Side-chain changes in a minibinder modelled against a VRR-NUC domain protein

A tryptophan carried on a loop is the landmark of this site on a VRR-NUC domain protein from Pseudomonadota. Around it lie a methionine on an exposed strand and a surface rich in arginine, against which a 64-residue minibinder is modelled. All structures and binding effects described here come from calculation, and none is measured.

The target sequence is MLAMRHLQPVLFEPPEQPKRRRPGTIKPPRPLEKDIKTAIFNALSAHPLVLEVAVVGVSSGRMVRPDGSRTAWRRWGEAGTPDIVGRLKGCPPRRFRIEVKTPSRRNTVTPEQRDRLDETVAAGGLAGVACSVEDALAIVEGRS

The starting binder is MEGYRVDIYFNDTGNLMVELFPSPDTKNPKDYLYAIEFDKKSVPTDEQRYEAIKDAVDYFLKQL

The predicted pose of the binder on its target:
Amino acid sequence: MLAMRHLQPVLFEPPEQPKRRRPGTIKPPRPLEKDIKTAIFNALSAHPLVLEVAVVGVSSGRMVRPDGSRTAWRRWGEAGTPDIVGRLKGCPPRRFRIEVKTPSRRNTVTPEQRDRLDETVAAGGLAGVACSVEDALAIVEGRS
Amino acid sequence: MEGYRVDIYFNDTGNLMVELFPSPDTKNPKDYLYAIEFDKKSVPTDEQRYEAIKDAVDYFLKQL
Repeated sequence: MLAMRHLQPVLFEPPEQPKRRRPGTIKPPRPLEKDIKTAIFNALSAHPLVLEVAVVGVSSGRMVRPDGSRTAWRRWGEAGTPDIVGRLKGCPPRRFRIEVKTPSRRNTVTPEQRDRLDETVAAGGLAGVACSVEDALAIVEGRS
Repeated sequence: MEGYRVDIYFNDTGNLMVELFPSPDTKNPKDYLYAIEFDKKSVPTDEQRYEAIKDAVDYFLKQL
């Protein structure tokens, strides 16, 4: 039940009550970052220049001590780890790294994310931020 | 003795091991300073393993 309402002749809309699931509603999706990642992964997987590509998921790791004791498994990763990683065909294969953002969040790249992309470029690879499949294609094709 | 040594291998269960030793000359395999085991299913490709290894080593060096 909504706690705040304005009683005026209908000049604006009040917000809302418990979010009931609307019957039969399938909203047109706004692009979610994960959907953009999947689209990029699929396009790069089929791309003639790409040797391999992966979406960086949640790696699972645990510390192991010399006495044989170990911690529980936990999610493992440093801030700024790129979203999509791969290699281009070549001798030697050239690395690429892509950070994925929605178009509305393209300017939200963190310093840690930028640093990881810059490391890749400094080492002779290709890297960048992609908000779309076309952005990712430009990165791996050396056009961005 | 010219720095740390990192050993990287797959253990008996197939999981990825990353170990930091205090010197290249360390002979006892149990004398690492730090070690992390990554679940193989969470790092199935070479490039995912590369990122995991880099993250592990970066973490270890921060503990020193």

The binder pairs its third strand with the target's Arg62 to Val64 and lays its helix across the neighbouring surface. Each step alters the parent, meaning the best design so far.

The first step combines p.Tyr50His and p.Ala56Glu, and predicted affinity is much lower. In the parent's helix, Tyr50 rests against the target's Arg95 and Ala56 only grazes its Trp76. The variant cannot be placed with confidence. A smaller ring or a new charge beside the tryptophan could be responsible, but the pair cannot separate them.

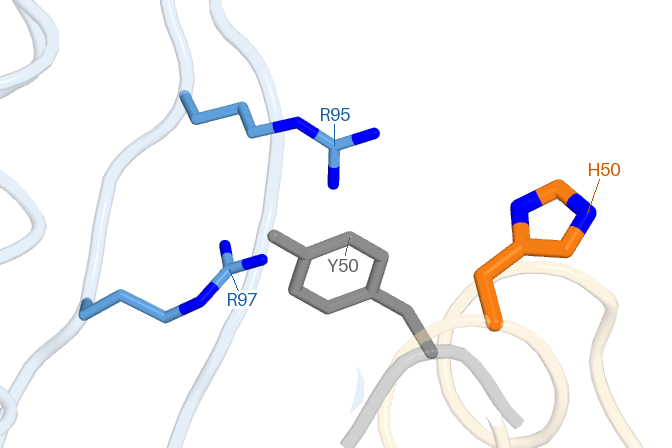
The p.Tyr50His change near Arg95 and Arg97, with the old side chain gray, the new one orange and target residues blue. Only one of the repeated predictions is pictured each time, with dashes for its possible hydrogen bonds; the text counts only contacts that most of the models share.

The change p.Glu37Trp is strongly disfavored by the calculation. From the third strand, Glu37 makes a backbone hydrogen bond and a salt bridge to the target's Arg62 and lies against its Trp73. With tryptophan, no reliable binding position emerges, plausibly because an indole cannot replace the charge pairing.

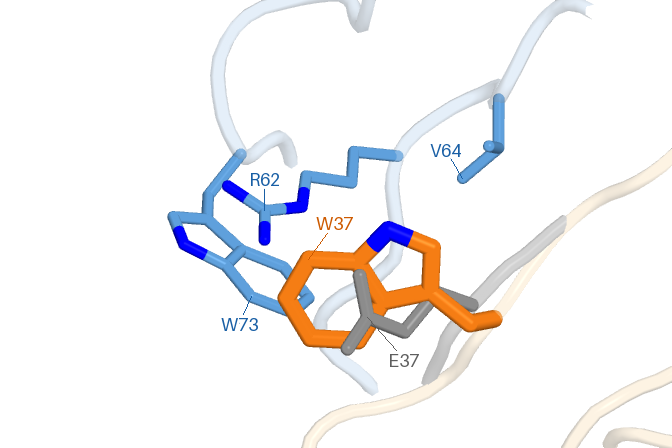
The p.Glu37Trp change, overlaid on the parent's pose, with target Arg62, Val64 and Trp73.

Next, p.Tyr50Trp is predicted to be very harmful. The larger ring keeps no stable contact with the target, whereas tyrosine lay on Arg95. The binder's Glu47 also loses the target's Arg87, and its Glu51 loses Val85, which suggests that the extra bulk unsettles the helix.

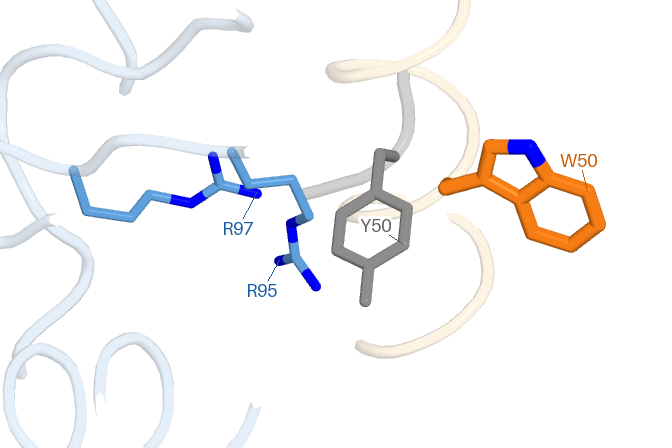
The p.Tyr50Trp change with target Arg95 and Arg97.

With p.Tyr32Asn and p.Lys62Ile together, predicted affinity is far lower. The loop residue Tyr32 covers the target's Val64, Arg65 and Pro66 and hydrogen-bonds to the Arg65 backbone, but asparagine merely brushes Pro66. On the helix, isoleucine gives up the salt bridge from Lys62 to the target's Glu78, and nearby Lys54 stops packing on the target's Arg116. Either change could account for the decline.

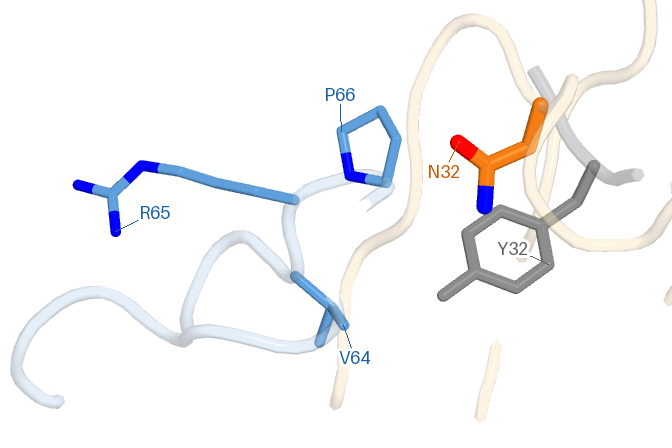
The p.Tyr32Asn change with target Val64, Arg65 and Pro66.

The calculation disfavors p.Ile36Tyr. In the third strand, Ile36 sits against the target's Met63 and Trp76. Tyrosine keeps both, reaches Arg62 and hydrogen-bonds to the Gly61 backbone, yet the binder's Tyr34 and Tyr59 lose their hold on Met63. The ring appears to gain its contacts at the expense of its neighbours.

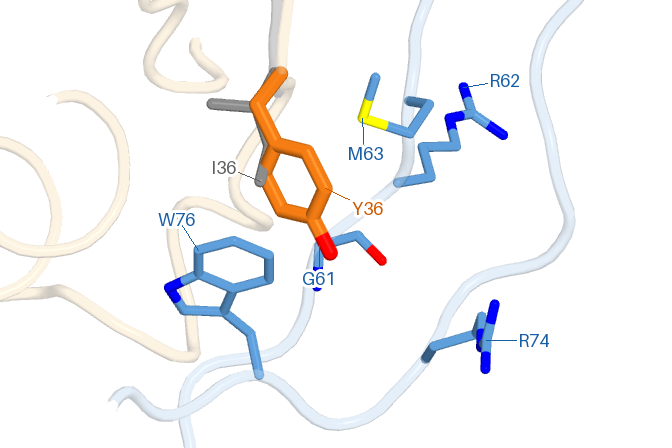
The p.Ile36Tyr change with target Gly61, Arg62, Met63 and Trp76.

Predicted affinity is higher with p.Gln48Ser and p.Tyr59Trp, both in the helix, and this variant becomes the parent. Gln48 touches the target's Ala54 and hydrogen-bonds to the Val55 backbone, while serine makes only glancing contact. Trp59 packs on the target's Met63 and Trp76, as tyrosine did. Elsewhere, the binder's Pro44 meets the target's Ala54, and its Thr45 and Asp46 engage Glu52, although Lys54 loses a salt bridge to the target's Glu119. The small serine may let the start of the helix settle closer, and the indole may cover the nonpolar patch better, but neither is tested alone.

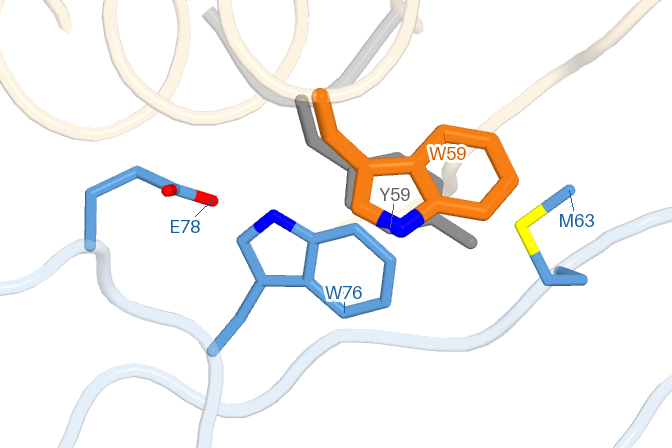
The p.Tyr59Trp change with target Met63, Trp76 and Glu78.

The change p.Glu47Gln is predicted to do great harm. Near the start of the helix, Glu47 forms salt bridges with the target's Arg87, Arg95 and Arg97. Glutamine retains only packing on Glu52 and Val85, and the contacts just gained by binder residues 44 to 46 disappear. Since the two side chains are nearly the same shape, the negative charge is probably what matters.

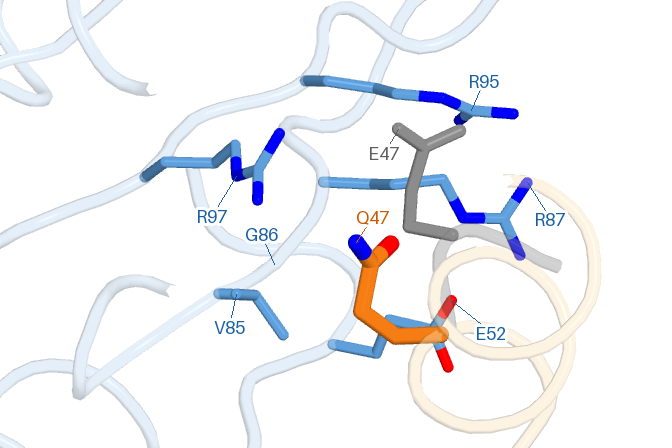
The p.Glu47Gln change with target Glu52, Val85, Arg87, Arg95 and Arg97.

By contrast, p.Ala35Met is predicted to be harmless, though it brings no clear gain and the parent is retained. Both residues pack on the target's Val64 and hydrogen-bond to it backbone to backbone. This strand position seems to work mainly through its main chain.

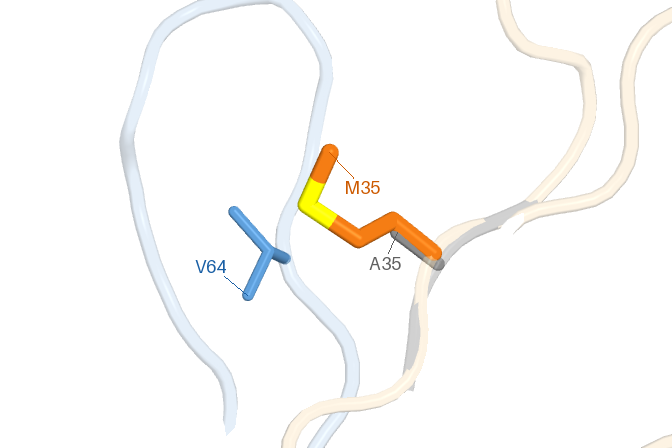
The p.Ala35Met change with target Val64.

The pair p.Glu37Asn and p.Glu47Leu is heavily disfavored. In this parent, Glu37 pairs with the target's Arg70 as well as Arg62, while Glu47 faces the cluster of Arg87, Arg95 and Arg97. The variant has no dependable placement. Removing acids from both basic patches is a likely cause, though their shares are unknown.

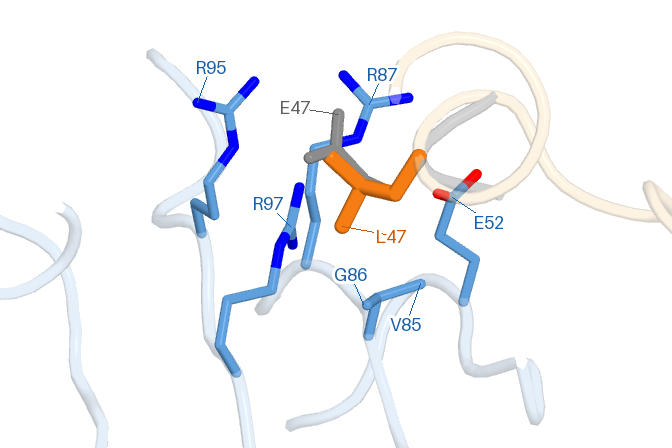
The p.Glu47Leu change, overlaid on the parent's pose, with target Val85, Arg87, Arg95 and Arg97.

Reversing a charge with p.Glu47Lys leaves predicted affinity much lower. Lysine finds no lasting partner where glutamate bridged the target's arginines, and the binder shifts. Its Phe38 now touches the target's Ser59, while residues 44 to 46 let go of the target's Ala54 and Glu52. Repulsion probably adds to the loss of attraction.

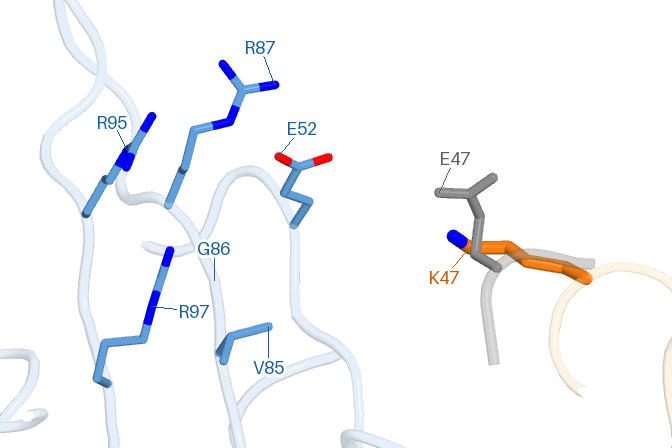
The p.Glu47Lys change with target Glu52, Arg87, Arg95 and Arg97.

Together, p.Ala35Arg and p.Lys62Tyr are predicted to be severely harmful. Arginine preserves alanine's backbone bond and packing with the target's Val64, whereas tyrosine forfeits the salt bridge to Glu78 and makes no consistent contact. The visible loss is at binder position 62, but an added positive charge near an arginine-rich strand could also contribute.

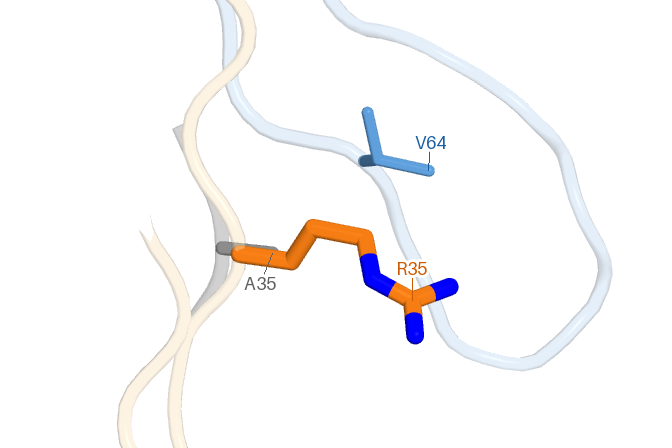
The p.Ala35Arg change with target Val64.

The calculation strongly disfavors p.Ala35Ser combined with p.Glu37Asn. These strand positions pair with the target's Val64 and Arg62 in the parent, but the variant's position is too uncertain to assign contacts. Asparagine cannot form the salt bridges to Arg62 and Arg70, a plausible explanation, although an effect of serine is not excluded.

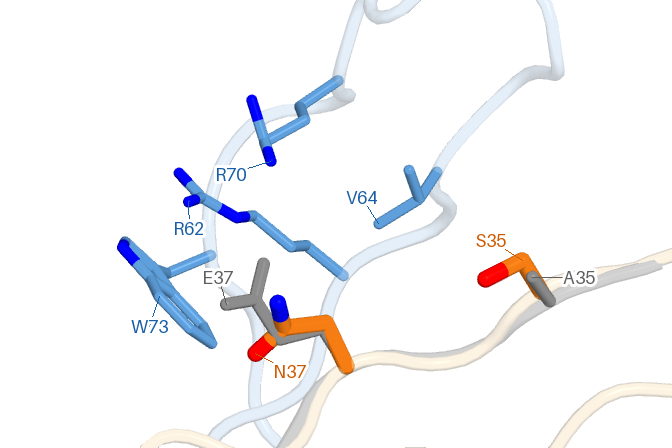
The p.Glu37Asn and p.Ala35Ser changes, overlaid on the parent's pose, with target Arg62, Val64, Arg70 and Trp73.

The change p.Ser42His is predicted to be helpful and is carried into the new parent. In the loop before the helix, Ser42 touches the target's Ser59 and Ser60 and hydrogen-bonds to the Ser60 backbone. Histidine bonds to the Ser59 backbone instead and still packs on Ser60, while the binder's Glu47 loses its salt bridge to the target's Arg87. The longer polar side chain may fit this loop better, but the contacts do not clearly explain the gain.

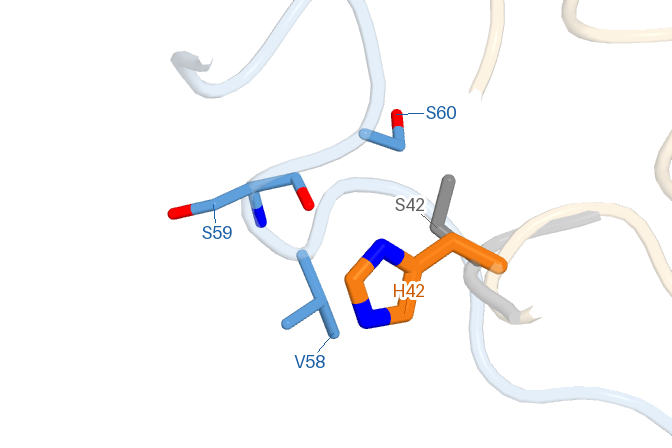
The p.Ser42His change with target Val58, Ser59 and Ser60.

Introducing p.Tyr32Ile and p.Thr45Ile gives a far lower predicted affinity. The parent's Tyr32 hydrogen-bonds to the backbone of the target's Val64 and Arg65 and lies on Arg65 and Pro66, while the loop residue Thr45 rests on the target's Glu52. No trustworthy arrangement is found for the variant. Each isoleucine removes a hydroxyl from a partly polar setting, and either could be costly.

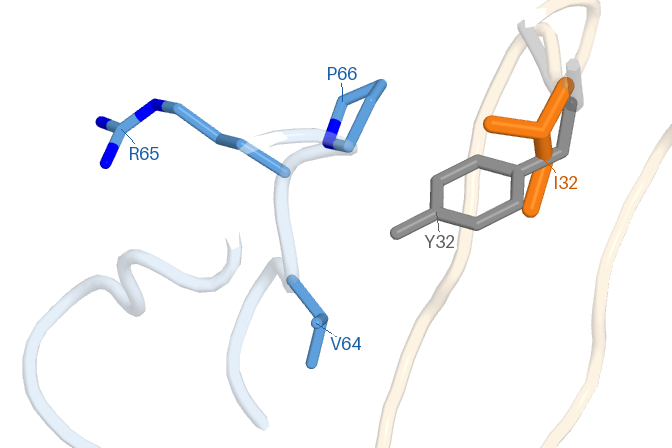
The p.Tyr32Ile change, overlaid on the parent's pose, with target Val64, Arg65 and Pro66.

The change p.Tyr50Asn is disfavored by the calculation. The short amide does not maintain tyrosine's contact with the target's Arg95, and the binder's Glu47 stops packing on Arg97. As the larger tryptophan also loses contact here, the position seems to suit tyrosine's particular size and shape.

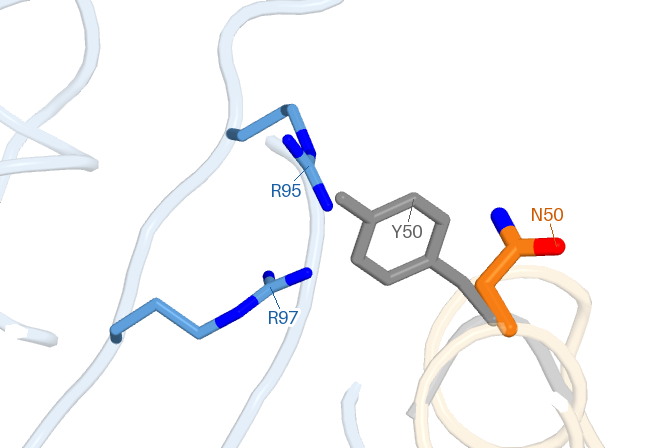
The p.Tyr50Asn change with target Arg95 and Arg97.

With p.Glu37Arg, predicted affinity is much lower. A positive side chain replaces the acid that bridged the target's Arg62 and Arg70 beside Trp73, and the binder can no longer be docked convincingly. Repulsion is plausible, but the neutral tryptophan fares badly too, so loss of the acid may be enough.

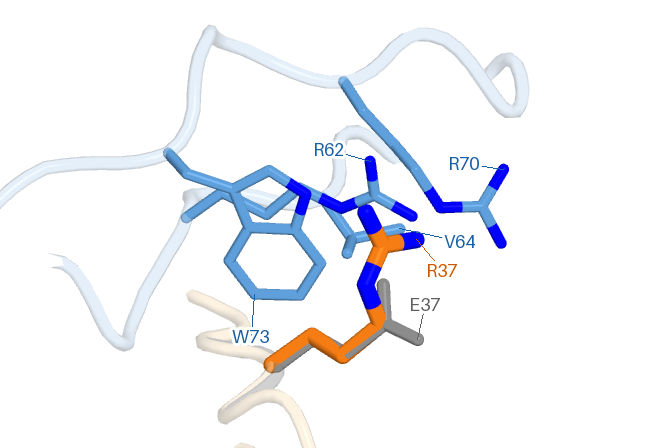
The p.Glu37Arg change, overlaid on the parent's pose, with target Arg62, Val64, Arg70 and Trp73.

The best design overall carries p.Ser42His, p.Gln48Ser and p.Tyr59Trp. Its interface is modelled with confidence, and its predicted affinity is higher than that of the starting binder.

Its sequence is MEGYRVDIYFNDTGNLMVELFPSPDTKNPKDYLYAIEFDKKHVPTDESRYEAIKDAVDWFLKQL

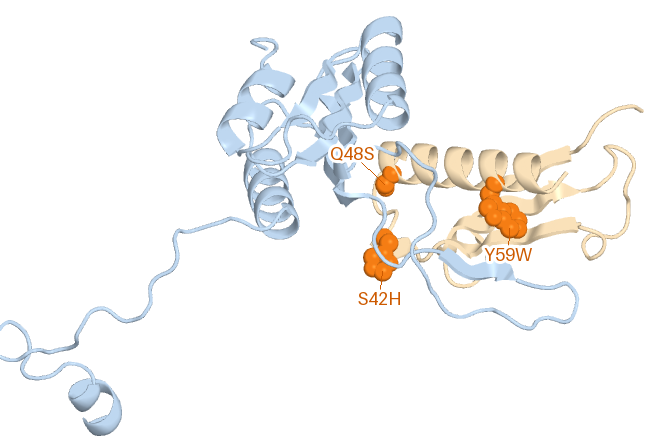
The final complex, with the target pale blue, the binder pale orange and the side chains that differ from the start as orange spheres.

The predictions favor a binder that answers this target's arginines with acids: glutamate at position 37 for Arg62 and Arg70, and glutamate at 47 for Arg95 and Arg97. Every neutral or positive replacement tried at these positions is strongly disfavored. Tyrosine is preferred at 50, against the target's Arg95, over both larger and smaller side chains. The target's Met63 and Trp76 suit a compact nonpolar residue at binder position 36, where tyrosine is best avoided, and an aromatic one at 59. Tryptophan at 59 is favored together with serine at 48, and histidine at 42 is favored against the target's serine loop.

Backbone pairing along the target's exposed strand underlies this arrangement, with binder position 35 accepting alanine or methionine. The calculations also support keeping Tyr32 against the target's Arg65 and Pro66, and Lys62 against its Glu78, although that evidence comes only from paired changes.